Engineer: The target is a putative aminoglycoside N(6')-acetyltransferase, AacA4, from Bradyrhizobium: MVVGFRAMTEDDLPAIRDWLHQPHVREWWGDPDEQYALIDGDRDEHAMDQYIMLINEGAAGYLQCYALTQWNDGFLPQPDGTRGIDLFIAGQQRIGQGHGPLVIRTFCNLMFQRGVPRVVTDPSPANARAIRAYEKAGFRRERLVDTPDGQALLMSCEPADLPRRPSEPS

The starting binder is a nanobody of 118 residues: QVQLQESGGGLVQPGGSLRLSCAASGFTFDKSFMSWVRQAPGEGREWVSSINYNGRRKYYADSVKGRFTIARDNVKNTLYLLMDSLKSDDTAVYYCARQFFGSPGASWGQGTQVTVSS

Folding the sequences together gives this model.
């Protein structure tokens, strides 16, 4: 299984809209029309990088990676250069197949290779599947934080938290 | 410190109009994606409308499309919601919000009550 990423463009928005309506995405991301508006609006946000995840070269989901700003002050303090992530995998068939940990780990390795000192995420405390996927990728639980949608579990990963392994095929 | 203060709510008859305002401070308002959300008694949060940083893109929930207009004044750091043709289903507390996908800060105001009496 080969995991990759490419930049999201405006041309991807129709697919993202369809993916947001899938039940397993809606369960944790919420109102698909609201989330479509946010993803489209975030194309204007300089602190946000937006990606299409690729599994075996096929478009398989969405990942966003953002610089921490005053809008994330509930996550602070963090080392300068810390990046936050959130993501979903499209296609019910991919859920529970080990794709989550591999996608998360692959992306974090790319960020650490670029000199990012830490990656954070904030899944719902009720989302045991996401929390387990982040832990399998090397994330640690930090603390509960308040968000407009309720409490979230702040989790973090640093280069030292990733297991030492042979290089993955490119 | 982020501060959002909503105002302009009140009691109105069906078919009436209101203009809500949200005064923003403590952040760079003119670079922020802004939203209105509402919550009726005993119900969860419902997204109403959003607007991008320069106001060129506006988004509406189907339930309010054609009746509500979102706007912003980046000189006065103020977000607006112009509500026309109000219905009893619009009764709720309305909140101004800065939301960020997957990474929200504490970006809620105290809310303003809108009541549409039947």
């Amino acid at each position: 299984m080969v995991v990759g990423f490419r930049a999201m463009t405006e041309d991807d928005l129709p697919a993202i809209r369809d993916w947001l309506h899938q039940p397993h995405v809606r369960e944790w991301w919420g109102d698909p029309d609201e989330q479509y508006a946010l993803i489209d609006g975030d194309r204007d946000e300089h602190a946000m990088d937006q990606y299409i995840m690729l599994i075996n070269e096929g478009a398989a989901g969405y990942l966003q990676c953002y610089a921490l700003t005053q809008w994330n002050d509930g996550f602070l303090p963090q080392p300068d250069g810390t990046r936050g992530i959130d993501l979903f995998i499209a296609g019910q068939q991919r859920i529970g197949q080990g794709h989550g940990p591999l996608v998360i780990r692959t992306f974090c390795n790319l960020m650490f290779q670029r000199g990012v000192p830490r990656v954070v995420t904030d899944p719902s405390p009720a989302n045991a599947r996401a929390i387990r996927a982040y832990e399998k990728a090397g994330f640690r639980r930090e603390r509960l934080v308040d968000t407009p949608d309720g409490q979230a579990l702040l989790m973090s990963c640093e280069p030292a938290d990733l297991p030492r392994r042979p290089s993955e095929p490119s | 410190q982020v501060q959002l203060q909503e105002s302009g709510g009140g009691l109105v008859q069906p078919g009436g109009s209101l203009r809500l305002s949200c005064a923003a401070s403590g952040f760079t308002f003119d670079k922020s994606f802004m939203s209105w959300v509402r919550q009726a008694p005993g119900e969860g949060r419902e997204w109403v409308s959003s607007i991008n940083y320069n106001g060129r893109r506006k988004y509406y929930a189907d339930s309010v499309k054609g009746r509500f207009t979102i706007a912003r004044d980046n000189v006065k750091n103020t977000l607006y919601l112009l509500m026309d043709s109000l219905k009893s289903d619009d009764t709720a507390v309305y909140y101004c919000a800065r939301q960020f996908f997957g990474s929200p800060g504490a970006s809620w105001g105290q809310g303003t009550q809108v009541t549409v009496s039947s």

How does it sit on the target?

Analyst: Every structure here, and every gain or loss, is a computed estimate rather than a measurement. Numbering runs sequentially along each chain, not by an antibody scheme.

The binder's F33, W47 and Y59 lie along the target helix around A37, while its N52, Y53 and R57, in CDR2, gather at the target's D44. R57 also forms a salt bridge with target D40. Elsewhere, the binder's V2, F27 and R98 surround the target's W71, and CDR3 reaches target Y66. From the framework, R45 pairs with target E34 and D149, and W108 rests against target P148.

Engineer: Take each mutant against the parent, meaning the best design up to that point. What does F27I do?

Analyst: It is predicted to bind much more tightly and becomes the parent. This CDR1 position touches the target's W71 with either side chain, and the binder's W47 loses contact with target A37. Isoleucine may fit the indole ring differently, but the contacts do not explain so large a gain.

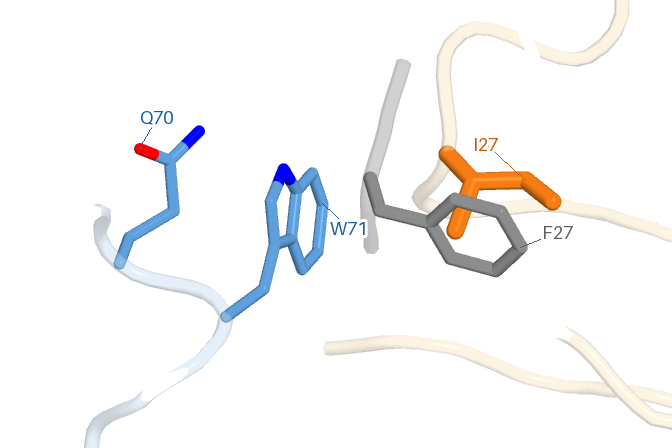
F27I is shown beside target Q70 and W71, with the old side chain gray, the new one orange and target residues blue. Only one of the repeated predictions is pictured each time, with dashes for its possible hydrogen bonds; only those that persist from model to model count as bonds in the text.

Engineer: And F33I/R57E?

Analyst: That mutant underperforms badly in silico. It has no reliable modelled placement, so only the old contacts can guide us. In CDR1, F33 covers target A37, L38 and G41, while R57 pairs with target D40 and D44. Glutamate would probably repel those aspartates, and isoleucine would cover less of the helix, but either could be responsible.

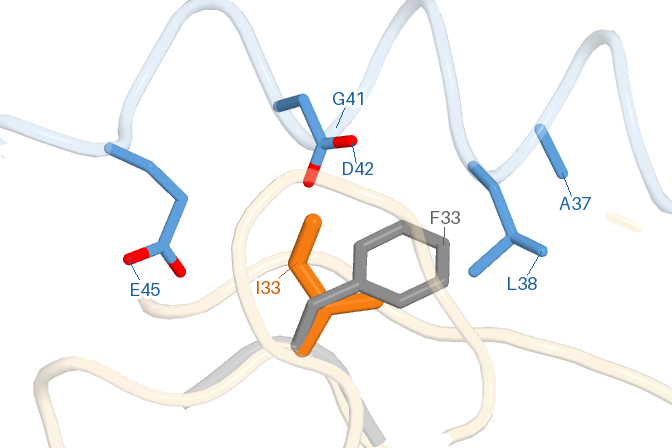
F33I is laid onto the parent's pose, near target A37, L38 and G41.

Engineer: How does Y53W fare in CDR2?

Analyst: Predicted binding is far weaker. Tyrosine lies against the target's D44, whereas tryptophan only grazes D44 and E45. The larger ring apparently cannot settle in the same place.

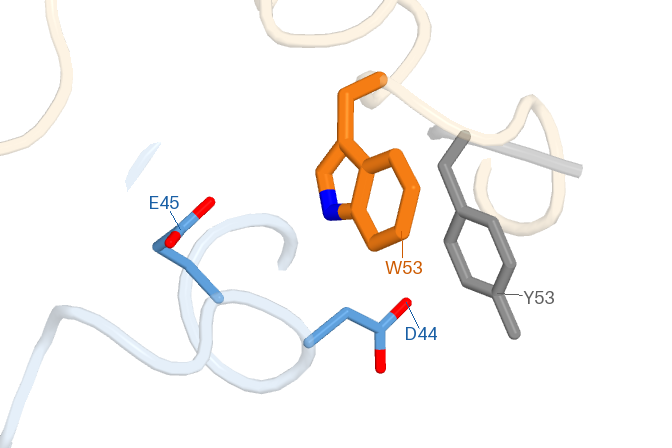
Y53W appears with target D44 and E45.

Engineer: What about R57N/F101I?

Analyst: It underperforms the parent by a wide margin in silico. Neutral asparagine gives up the salt bridges to target D40 and D44. In CDR3, F101 nestles among target D42, E45, A47, M48 and Y66, while isoleucine meets Q64 instead. Both losses look costly, and their effects cannot be separated.

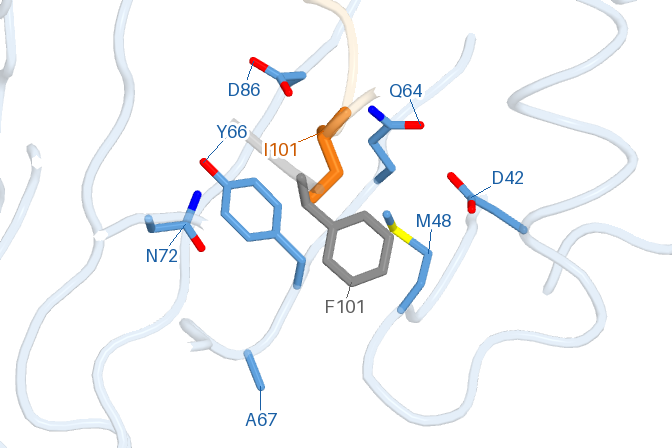
F101I is drawn among target residues including D42, M48, Q64 and Y66.

Engineer: And F101Y by itself?

Analyst: It is predicted to bind more weakly. Tyrosine hydrogen-bonds to the target's D42 and the backbone of L38, and the pose shifts. Other hydrogen bonds appear, but the binder's V2 and I27 leave target W71, and its Y53 leaves target D44. Accommodating the hydroxyl seems to cost more than the new bonds return.

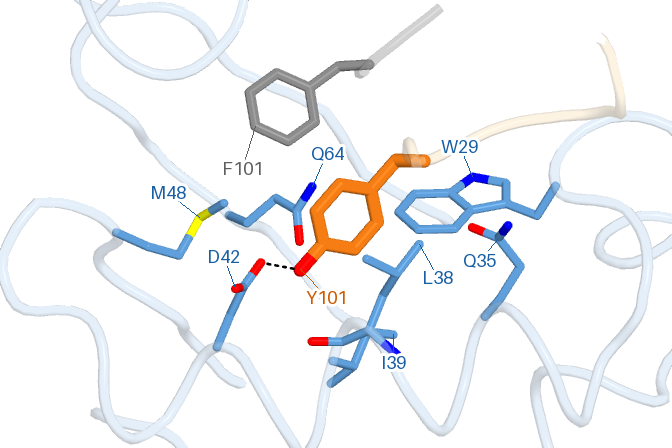
F101Y is shown near target W29, L38, D42 and M48, with the old binder laid onto the new pose.

Engineer: What happens with K31E, in CDR1?

Analyst: This mutant outperforms the parent in silico, so E31 is carried forward with I27. Both lysine and glutamate only brush the target's E45, while the binder's S103 gains contact with target F75. An extra negative charge near an acidic surface is no obvious advantage, and the local contacts leave the result unexplained.

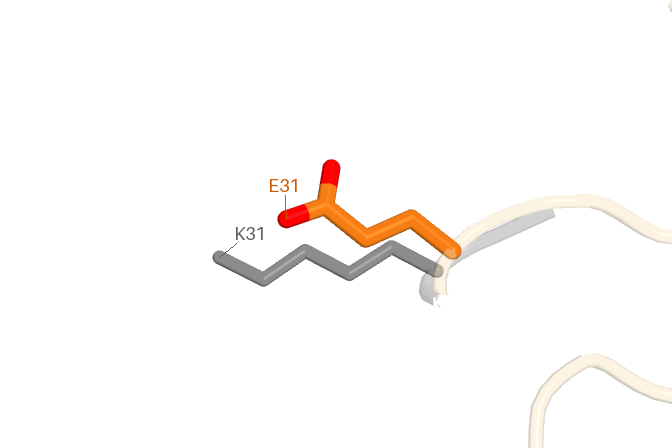
K31E is shown with no target residue close enough to be drawn.

Engineer: How does I27V compare?

Analyst: Weaker binding is predicted, and isoleucine stays. Valine still reaches the target's W71. The binder's W47 regains target A37, but its R57 fits less closely against target D40 and its F101 loses target A47. Shortening the side chain may subtly change how the whole binder sits.

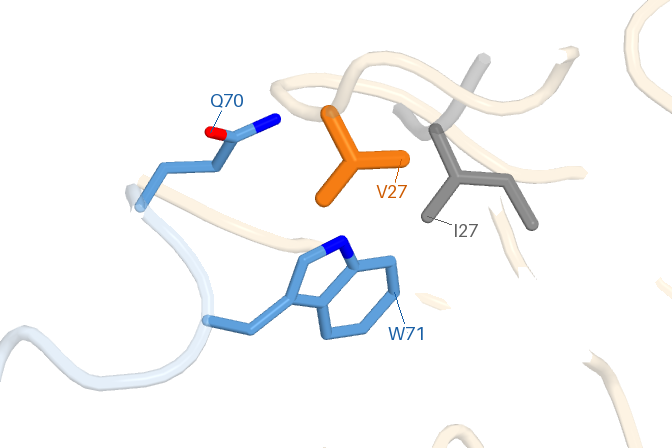
I27V appears beside target Q70 and W71.

Engineer: What does Q99V/F101R do in CDR3?

Analyst: It underperforms in silico. Valine keeps contact with the target's L38 but cannot make glutamine's hydrogen bond to E34. Arginine gains a salt bridge to target D42 while giving up the ring's contacts with E45, A47 and Y66. The new charge pair apparently does not cover the combined losses.

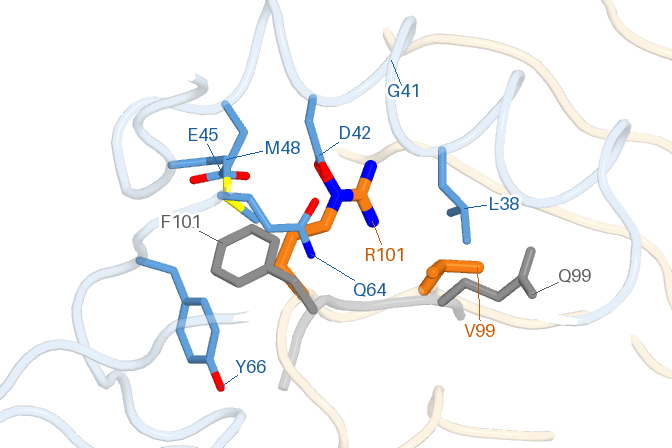
Q99V/F101R is drawn with target residues including L38, D42, M48 and Y66.

Engineer: And F100D/S103T, in the same loop?

Analyst: The pair is predicted to bind much more weakly. Aspartate still touches target W71, though it is a poorer chemical partner for an indole. The parent's S103 fits against target F75 and D122, with a backbone hydrogen bond to D122, whereas threonine merely skims W71 and N72. The binder's R57 also loses its salt bridge to target D40. Neither substitution can be blamed alone.

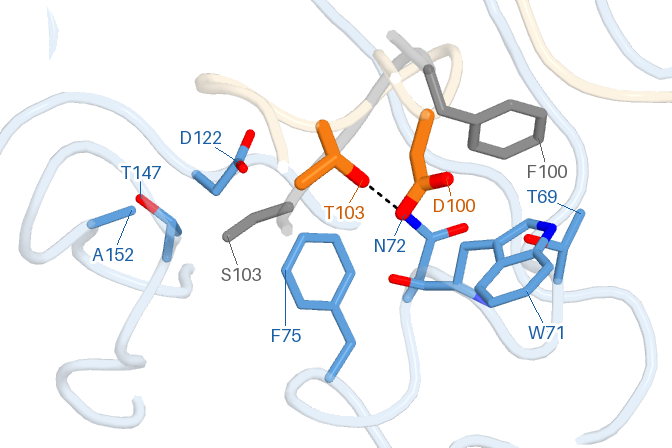
F100D/S103T is shown with target residues including W71, N72, F75 and D122.

Engineer: What about F100L alone?

Analyst: In silico it underperforms heavily. Leucine maintains contact with the target's W71, but target F75 now meets the binder's P104 instead of S103. Hydrophobicity alone seems insufficient at position 100, where the aromatic ring may help position the loop.

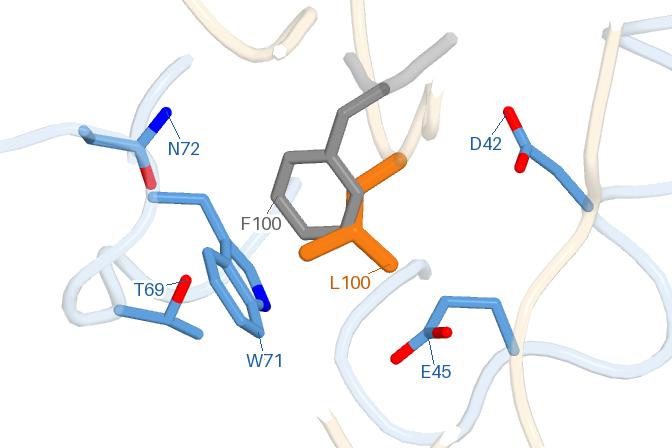
F100L appears near target T69, W71 and N72.

Engineer: How does I27F/R57K fare?

Analyst: It is predicted to bind more tightly and becomes the parent, retaining E31. The restored phenylalanine touches target W71. Lysine preserves the salt bridges to target D40 and D44, though not arginine's hydrogen bond to the D40 backbone. The binder's R98 gains contact with target W71, and its S103 with target V145. Since isoleucine is favored in the starting background, crediting lysine is tempting, but no single substitution on this parent isolates it.

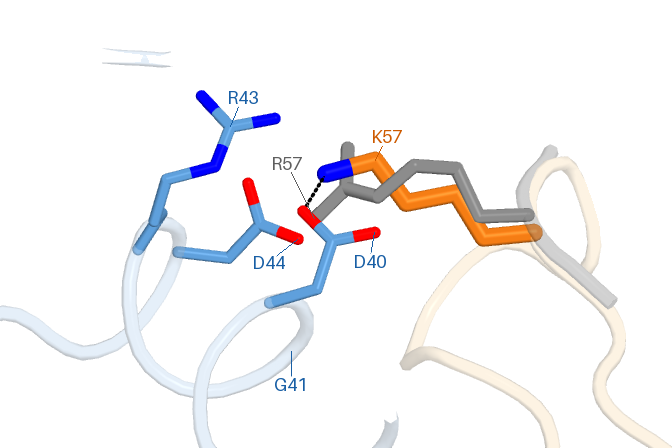
R57K is drawn with target D40, G41, R43 and D44.

Engineer: What does P104H do in CDR3?

Analyst: It underperforms the new parent in silico. Proline rests against the target's N72 and T147, while histidine turns to Y66, F75 and D122, hydrogen-bonding to the last. Meanwhile the binder's S103 loses target F75, its F101 loses a backbone hydrogen bond to target N72, and its R45 loses the salt bridge to target D149. Histidine seems to gain contacts at other residues' expense.

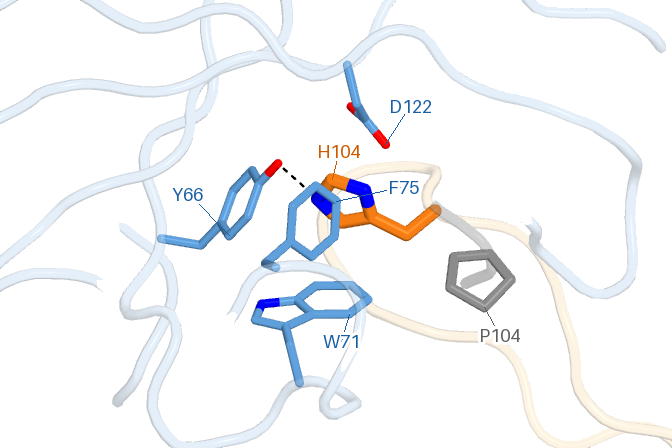
P104H is shown with target Y66, W71, F75 and D122, with the old binder laid onto the new pose.

Engineer: And Y59W/F101R?

Analyst: Much weaker binding is expected. In CDR2, tryptophan keeps tyrosine's contacts with target A37 and D40 and adds G41. Arginine again pairs with target D42, but abandons A47, M48, Y66 and the backbone bond to N72. Salt bridges from the binder's R45, K57 and R98 also disappear. Both mutants containing F101R fall behind, which casts suspicion on it, although it never appears alone.

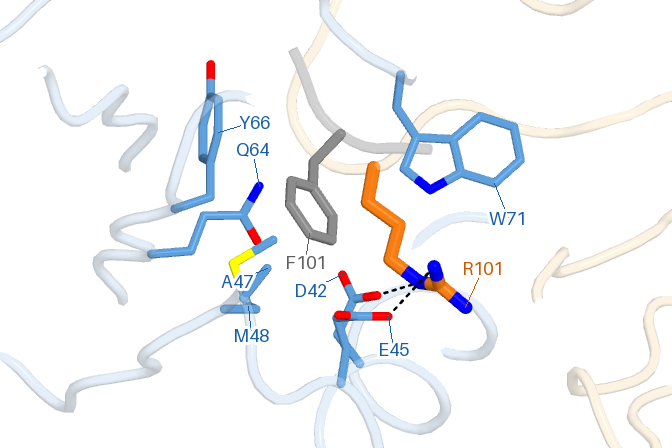
F101R appears among target residues including D42, E45, M48 and Y66.

Engineer: What about S103K?

Analyst: That mutant is predicted to bind more weakly. Serine tucks against the target's F75, D122 and V145, bonding to D122 through both backbone and hydroxyl. Lysine could in principle pair with that aspartate, yet hardly makes contact with it. Small size probably matters more here than complementary charge.

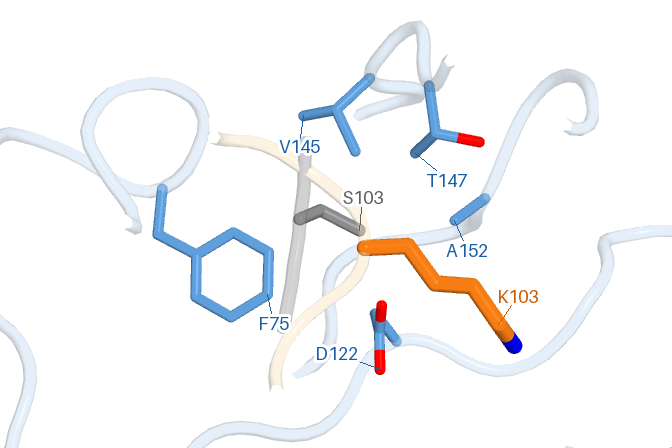
S103K is drawn near target F75, D122 and V145.

Engineer: How does G102V, next door, compare?

Analyst: It underperforms by a large margin in silico. Glycine lies lightly against target Y66, N72, F75 and D122, and valine adds no firm contact. The binder's Q99, F100 and F101 lose target L38, T69 and A47, respectively. A branched side chain may distort a turn that relies on glycine's flexibility.

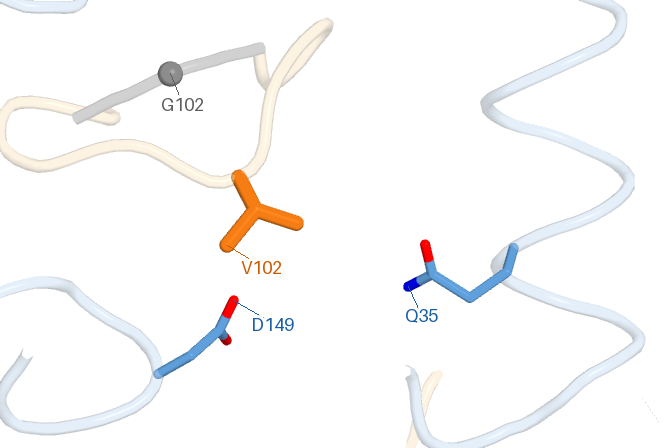
G102V is shown with target Q35 and D149, with the old binder laid onto the new pose.

Engineer: And G102N?

Analyst: Predicted binding is weaker than the parent's. Asparagine makes only glancing contacts, while the backbone hydrogen bonds from the binder's F101 to target N72 and from its S103 to target D122 are lost. Asparagine adopts glycine-like backbone angles more readily than valine does, which may explain the smaller penalty.

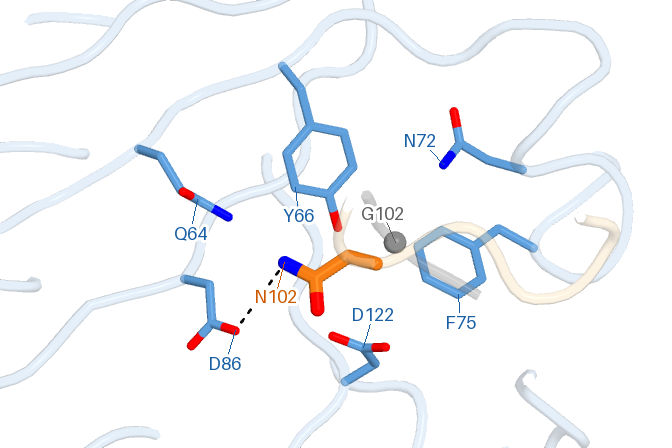
G102N appears among target residues including Q64, N72, F75 and D122.

Engineer: What happens with S50R/R98L?

Analyst: It underperforms severely in silico, and its position on the target is too uncertain to describe. In the parent, S50 of CDR2 sits just within reach of target A37, where arginine may lack room. R98 of CDR3 touches target W71 and forms a salt bridge with target E45, which leucine cannot make. Crowding, the lost charge pair or both could contribute.

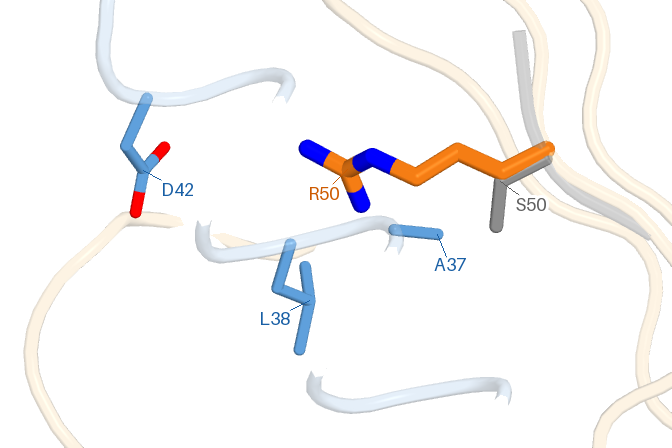
S50R is drawn with target A37, L38 and D42.

Engineer: What does P104W do?

Analyst: It is predicted to bind more weakly. Tryptophan keeps the target's N72 and T147, spreads over G74, F75 and V145, and hydrogen-bonds to D122. As with histidine, however, the binder's F101 loses its backbone bond to target N72 and its S103 loses target F75. Proline probably supports a loop shape that is worth more than the added surface.

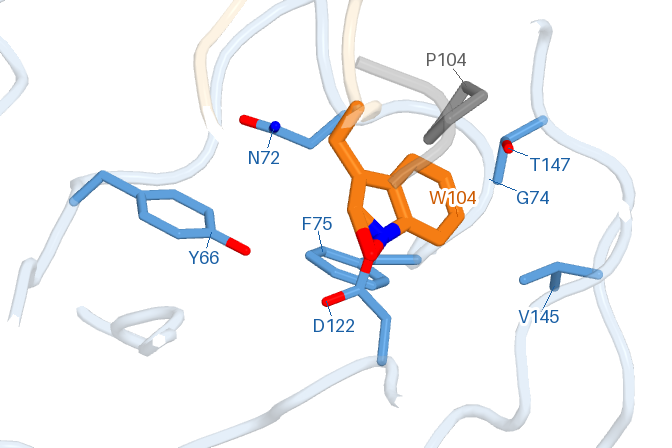
P104W is shown near target N72, F75, D122 and T147, with the old binder laid onto the new pose.

Engineer: Which design ranks highest overall?

Analyst: The one produced by I27F/R57K. With position 27 back to phenylalanine, it differs from the start only by K31E/R57K, and it is predicted to bind much more tightly than the start, with a confidently modelled interface.

Its sequence is: QVQLQESGGGLVQPGGSLRLSCAASGFTFDESFMSWVRQAPGEGREWVSSINYNGRKKYYADSVKGRFTIARDNVKNTLYLLMDSLKSDDTAVYYCARQFFGSPGASWGQGTQVTVSS

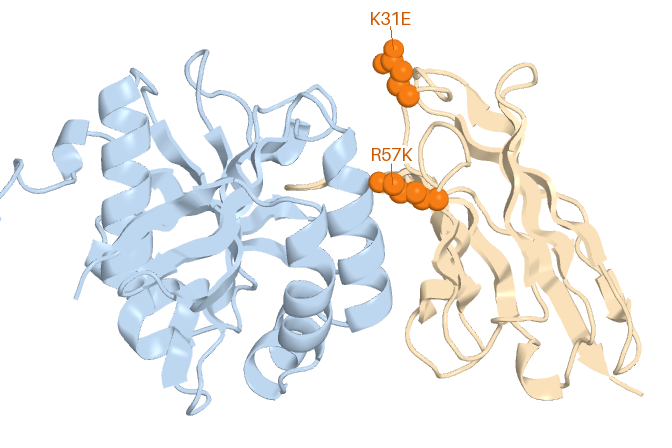
The whole final complex shows the target in pale blue and the binder in pale orange, with the side chains from K31E/R57K as orange spheres.

Engineer: So what does this target want from a binder?

Analyst: The predictions favor a precisely shaped CDR3. That means phenylalanine at 100 against target W71, phenylalanine at 101 beside target M48 and Y66, glycine at 102, a small hydrogen-bonding serine at 103 for target D122, and proline at 104. The binder's R98 and Q99 supply polar partners for target E45 and E34, though neither is varied alone.

Along the acidic helix, they favor a positive side chain at binder position 57 facing target D40 and D44, with the binder's aromatic F33, Y53 and Y59 nearby. At binder position 27, isoleucine and phenylalanine both feature in leading designs beside target W71, while valine ranks below isoleucine. Glutamate is preferred to lysine at 31, for reasons the contacts leave unclear.

They disfavor mutants that remove the positive charge at 57, enlarge Y53, replace either CDR3 phenylalanine, or add bulk at 102 through 104. On this surface, a new hydrogen bond or salt bridge is not expected to pay off when it dislodges the contacts around it.